User: What chemical problem does this site on the Bacteroidota AdoMet activation domain-containing protein pose?

Advisor: Its helices and loops mix greasy side chains with charged and polar groups. A binder has to cover the former without stranding the latter away from water or a partner. Every structure and binding outcome here is computed, not measured.

User: The target is: MCVPASLLRHDALAYLGYSDSDLDDKTQEILHTALAHIAEWSDYKQHYCYLKDLPEMPAFLQQASYKSLQGKLDTALLFAASLGLGIDQRIRTLSLNRLSEAVVVNAVANAYLEARTELFVKEILPGAVLFCPGYAGTEPGDNRYILDLLDAQKHLGIYLKESGLMLPEKSMAGIVVANYRFSCKSCIIRSKCPYLKQGKTCYGSKPALD

The starting minibinder, our first reference, is: QDIEAFIFALEAIHRMMRRPKGSDKYEKFLKYLKKFLKRFKDIPDEDYKHAIKIALRMIKKLE

Backbone model:
């Protein structure tokens, strides 16, 4: 699955807070190298299961904070993905004495994980988005339920640390939901959101703008 | 240590870029991140200065 180079560059610049017009030469050099090699530095893996295939609907999805997903769970699936430990180790090694490179590579890795996941999600469930715990008032800690139900440790090597962070660090989990309209009204970066400027959302579907 | 804490702060900034504005957790955490990054401003290493410049640009996108 190939991520378009121009899309990845655009998303990485958005994470770094740059536009093409204000990008300094040193940062551009680092970015160019990272964009060229991020696929090689990563081992993208994913795992999912349909909610309908579970013995019962997970209790955490019945909480009030998930009300916007109700009525849309019939075709929904639990999802997790990772870039593996290799990119984590590369970022850590860079951090020892090339910290600015580590910052840029970290942003590119985040953009790459999201872009690969978006392409996969659209392939397995057209018109779907990935809804991640922590968005729209949901608890980020609900990731533990998703990872446990997927047996993500066995399938992906993803562990949830006591801090609530995942290992590998470039990992994500969520619920893939078709026909979901994400409201950007309450988003903390709505006025400066790079995705909205492209007619996109951070969930990979077109926003319902006011 | 300081490097790992800095990388942790970058991941936190990334997560804040995806959070709804106006939550009590968002504003307290943004103040914490700004204060945390100021701890690195006096490091004489030019690479650290460049990295902090990038991190402050990332924070500016949240303001």
């Amino acid at each position: 699955m190939c991520v378009p180079a121009s899309l990845l560059r655009h998303d990485a610049l958005a994470y770094l807070g740059y536009s093409d017009s204000d990008l300094d030469d040193k940062t551009q050099e680092i970015l160019h190298t990272a964009l060229a090699h991020i696929a090689e530095w990563s081992d993208y893996k994913q795992h999912y299961c349909y909610l309908k295939d579970l013995p019962e609907m997970p209790a955490f999805l019945q909480q009030a904070s998930y009300k916007s997903l109700q009525g849309k769970l019939d075709t929904a699936l639990l999802f997790a993905a990772s870039l593996g430990l290799g990119i984590d180790q590369r970022i850590r090694t860079l951090s020892l004495n090339r910290l600015s490179e580590a910052v840029v590579v970290n942003a590119v890795a985040n953009a790459y994980l999201e872009a690969r996941t978006e392409l996969f999600v659209k392939e397995i469930l057209p018109g779907a988005v990935l809804f991640c715990p922590g968005y729209a008032g949901t608890e980020p800690g609900d990731n533990r339920y998703i990872l446990d139900l997927l047996d993500a440790q066995k399938h992906l090597g993803i562990y949830l640390k006591e801090s609530g962070l995942m290992l590998p660090e470039k990992s994500m989990a969520g619920i893939v939901v078709a026909n979901y309209r994400f409201s950007c009204k309450s988003c903390i970066i709505r006025s400066k959101c790079p995705y909205l400027k492209q007619g996109k959302t951070c969930y990979g579907s077109k926003p319902a703008l006011d | 240590q300081d490097i790992e804490a800095f990388i942790f702060a970058l991941e936190a900034i990334h997560r804040m870029m995806r959070r709804p504005k106006g939550s009590d957790k968002y504003e307290k955490f943004l103040k914490y991140l700004k204060k945390f990054l100021k701890r690195f401003k006096d490091i004489p290493d030019e690479d650290y200065k460049h990295a902090i410049k990038i991190a402050l640009r990332m924070i500016k996108k949240l303001e």

What do the binder edits A51K and K53E do? A51 rests against target L99 and S100, while K53 grazes target Y18.

Advisor: This mutant is predicted to diminish binding sharply, and it has no reliable pose. Lysine may be too large for alanine's place, though the charge reversal at 53 could also contribute.

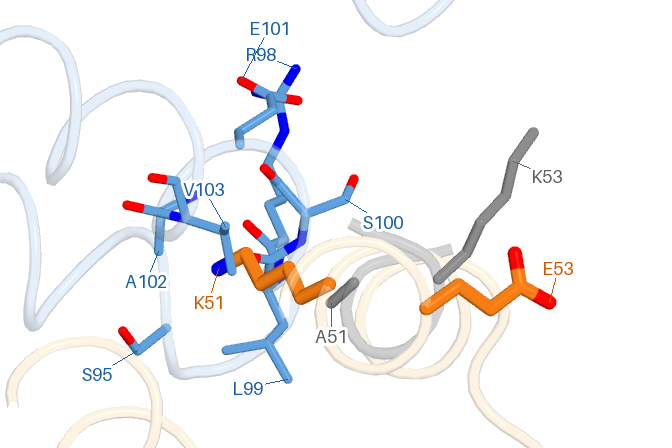
A51K and K53E overlaid on the reference pose near target L99 and S100, with old side chains gray, new ones orange and target residues blue. The close-ups each come from a single predicted structure, whose polar contacts are dashed; the description keeps to bonds found in a majority of the models.

User: How about H50F with R57K? H50 hydrogen-bonds to target D24, T27 and S100. R57 bonds to the target's G17 backbone and pairs with its D22.

Advisor: The pair is predicted to diminish binding. No dependable pose emerges, but phenylalanine cannot make histidine's hydrogen bonds, a plausible cost.

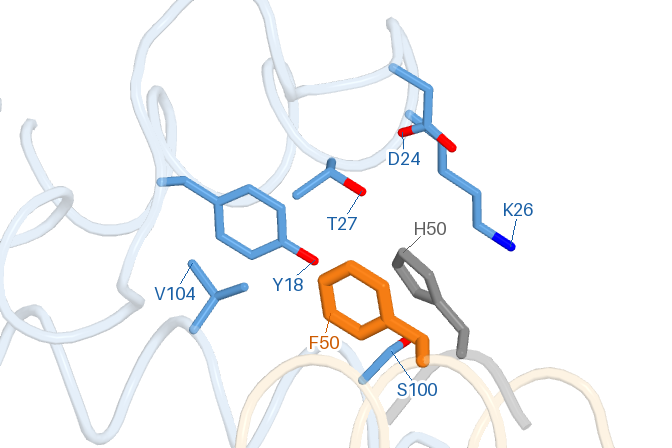
H50F beside target D24, T27 and S100.

User: And H14T with P20L? H14 lies against target Y15 and N110, and P20 skims target A136.

Advisor: These are predicted to boost binding, so this mutant becomes the reference. The pose shifts: T14 hydrogen-bonds to target N106 and N110, while L20 brushes target P140. A small hydroxyl-bearing residue probably suits those amides, though neither edit is tested alone.

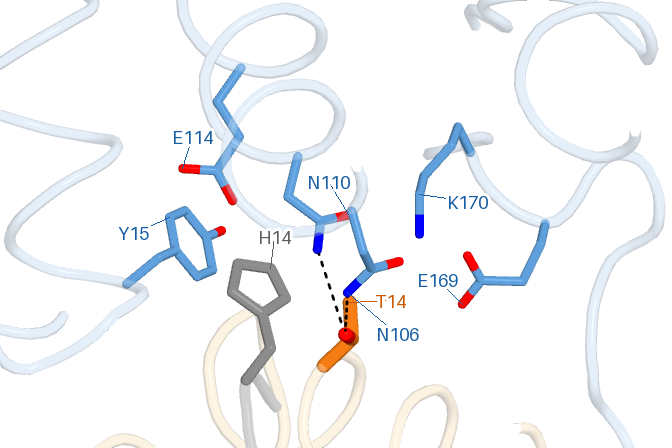
H14T near target Y15, N106 and N110.

User: What of K21E, Y48I, A51G and R57K? K21 contacts target Y195, Y48 and A51 meet target L99, and R57 still bonds to target G17.

Advisor: Together they are predicted to diminish binding. I48 keeps its contact, but E21 leaves Y195, G51 hardly reaches the target, and K57 loses the backbone bond while keeping the salt bridge. Any of these losses could matter.

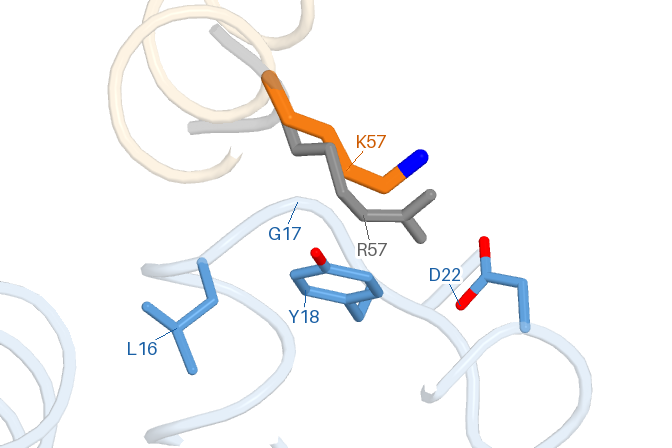
R57K beside target G17, Y18 and D22.

User: Take M16I and R19G. M16 has no steady target contact, and R19 leans on target Y135.

Advisor: The mutant is predicted to diminish binding. I16 also stays clear, G19 only skims target G134, and the binder's T14 loses target N110. Glycine probably gives up useful contact and loosens the loop.

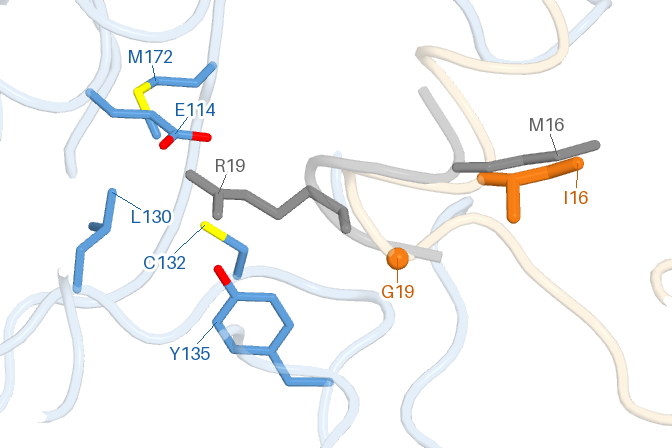
R19G and M16I with target C132, Y135 and M172.

User: What about L10V, M58L and K61F? L10 covers target V103 and N106, M58 meets target L16, and K61 meets target G17.

Advisor: They are predicted to diminish binding greatly, leaving no trustworthy pose. Shorter side chains at 10 and 58 might fall short of their partners, but the cause is unresolved.

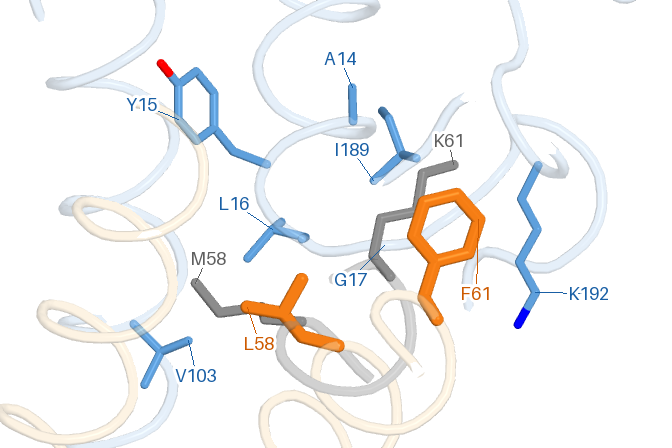
K61F and M58L near target L16 and G17.

User: Consider F6L, I54L, A55M and K61S. On the target, F6 touches L99 and V103, I54 touches Y18 and V103, and K61 touches G17. A55 has no steady partner.

Advisor: This set is predicted to boost binding and becomes the reference. L6 keeps L99, L54 and M55 both press on V103, and the S61 backbone bonds to target K200. Methionine's reach may improve coverage of the greasy patch, though the credit cannot be divided.

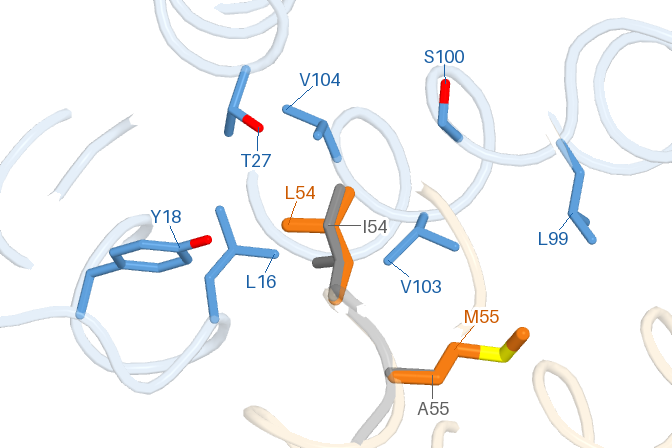
I54L and A55M around target Y18, L99 and V103.

User: And E27F, A51S, L54V and E63D? E27 lacks a steady contact, A51 sits on target L99 and S100, L54 on target V103, and the E63 backbone bonds to target K200.

Advisor: The combination is predicted to diminish binding. Yet F27 gains target P194, Y195 and Q198, V54 adds target Y18, and the other two keep their partners. The contacts don't explain the result.

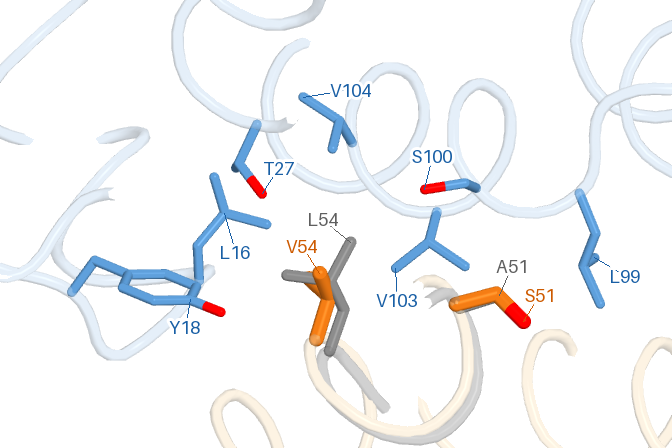
L54V and A51S near target Y18, L99, S100 and V103.

User: What follows from K21V with Y48I? K21 now just grazes target G134 and Y195, and Y48 rests on target L99.

Advisor: The two are predicted to boost binding, and both carry forward. V21 scarcely touches target P140 and I48 has no steady contact. Any benefit may be indirect, since the binder's R19 now lies against target Y195 and its E4 pairs with target R92.

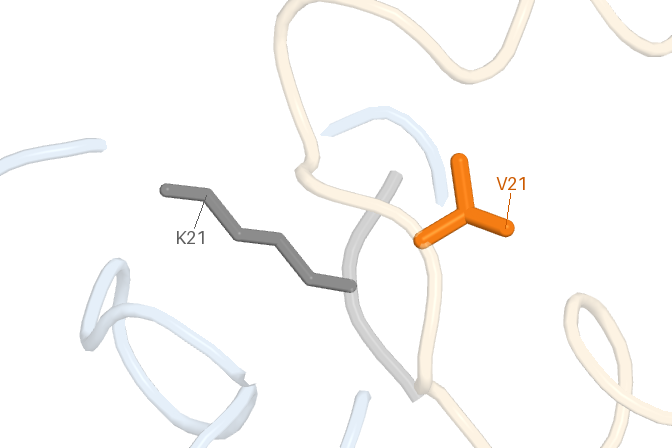
K21V with the old binder overlaid on the new pose, and no target residue near enough to draw.

User: How do R15Q and A51Q fare? R15 lies along target L165, and A51 remains against target L99 and S100.

Advisor: They are predicted to diminish binding severely, with no credible pose. As with lysine, a long side chain at 51 may hold the helices apart, although R15Q could share the blame.

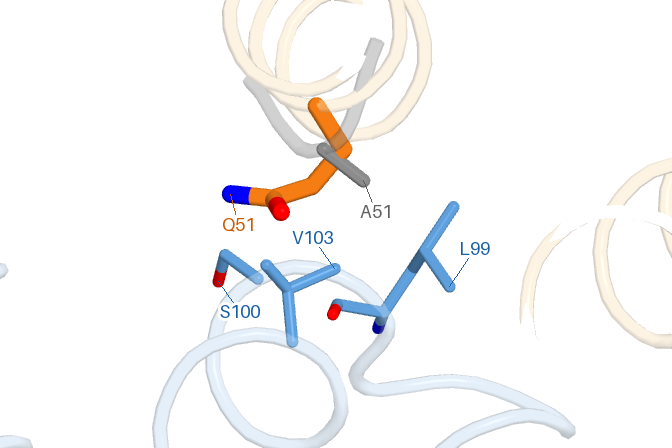
A51Q facing target L99, S100 and V103.

User: What about I3N and R19Q? I3 touches target L99. R19 contacts target Y195 and bonds to the backbone of target T201 and C202.

Advisor: This pair is predicted to diminish binding. N3 bonds to the backbone of target S95 and L96, but Q19 only brushes the target. Glutamine probably lacks the reach and multiple donors that let arginine hold that loop.

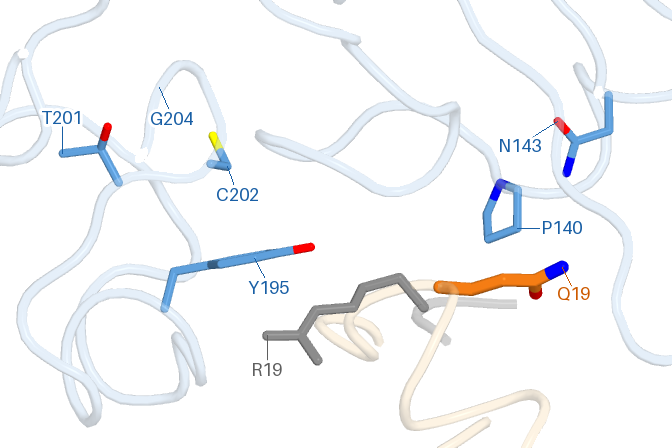
R19Q near target Y195, T201 and C202.

User: And L6I, I7F and G22P? L6 meets target L99, I7 meets target S95, and G22 skims target P140.

Advisor: The trio is predicted to boost binding, making it the reference. I6 keeps L99, F7 spreads over target I91, R92 and S95, and P22 settles on P140. The broader ring and a stiffer loop could both help.

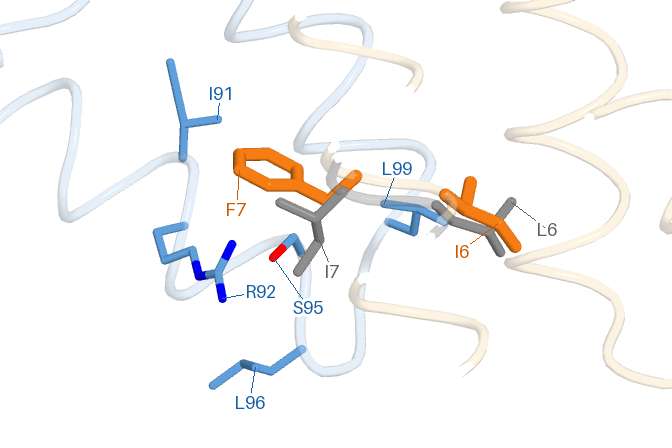
I7F and L6I against target I91, R92, S95 and L99.

User: What of M17W, L20T, V21F and A51H? M17 rests on target Y15, L20 and V21 graze target P140, and A51 faces target L99 and S100.

Advisor: This mutant is predicted to diminish binding drastically, and its pose is uncertain. Crowding at 51 again fits, though the bulk added at 17 and 21 is also suspect.

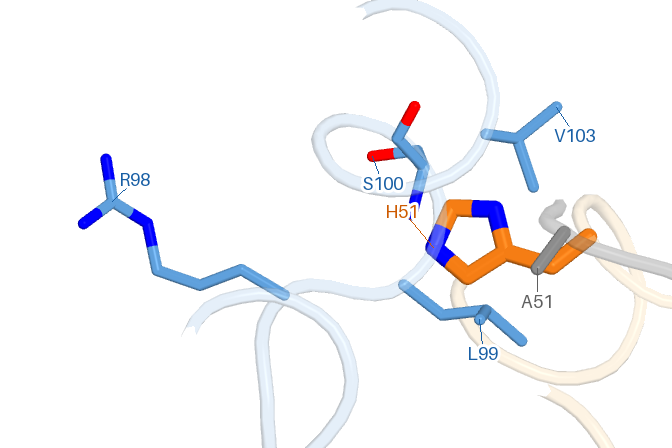
A51H beside target L99, S100 and V103.

User: Suppose T14L joins R19F. T14 hydrogen-bonds to target N106, and R19 bonds to the backbone of target T201, C202 and G204.

Advisor: These are predicted to diminish binding steeply. The pose moves, L14 has no steady contact, and F19 lies on target C132 and Y135. Neither side chain can hydrogen-bond, so two polar anchors are probably lost together.

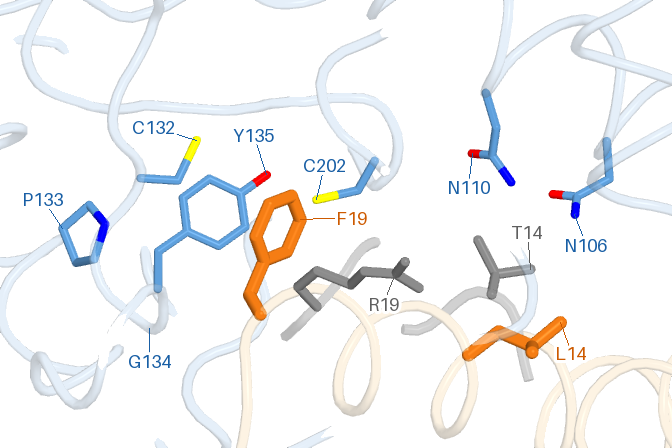
R19F and T14L near target N106, C132, Y135 and C202.

User: And R18W, H50R and L54F? R18 bonds to the backbone of target E169 and S171, H50 bonds to target D24, T27 and S100, and L54 covers target V103.

Advisor: The three are predicted to diminish binding. W18 lies on target N110, L113, E114 and M172 without the backbone bonds. R50 pairs with D24 but loses the S100 bond, and F54 spreads across target Y18 and V104. The extra packing apparently fails to repay the lost polar contacts.

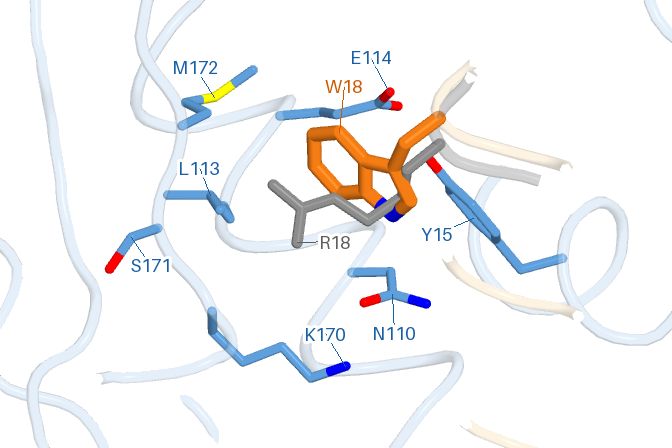
R18W among target N110, L113, E114, S171 and M172.

User: Which design is best overall?

Advisor: The reference that adds L6I, I7F and G22P to the earlier retained edits. It is predicted to boost binding greatly over the start, with a confident interface: QDIEAIFFALEAITRMMRRLVPSDKYEKFLKYLKKFLKRFKDIPDEDIKHAIKLMLRMIKSLE

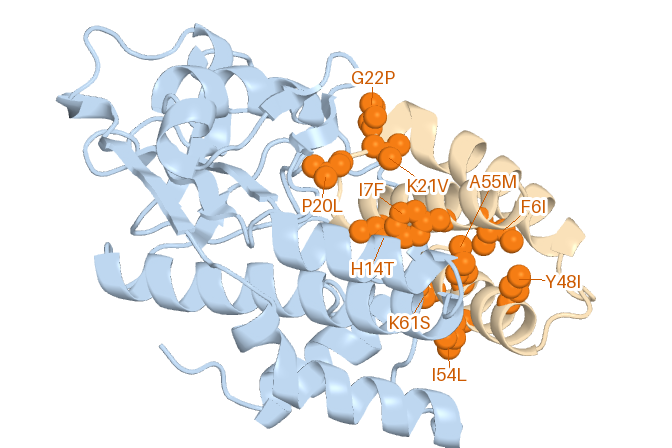
The final complex, with the target pale blue, the binder pale orange and side chains changed from the start as orange spheres.

User: What does this target want from a binder?

Advisor: The predictions favor aliphatic side chains at binder positions 6, 10, 54 and 55 over target L99 and V103, with phenylalanine at 7 near target I91. Alanine suits 51, where every replacement tried, larger or smaller, belongs to a mutant with weaker predicted binding.

Around that core they favor hydrogen bonds: binder T14 to target N106, binder H50 to target D24, T27 and S100, and binder R18 and R19 to the target's backbone. They disfavor bulk at 51, shortening R19, and swapping these polar anchors for greasy groups. Because edits always come in combination, each single-position preference remains an inference.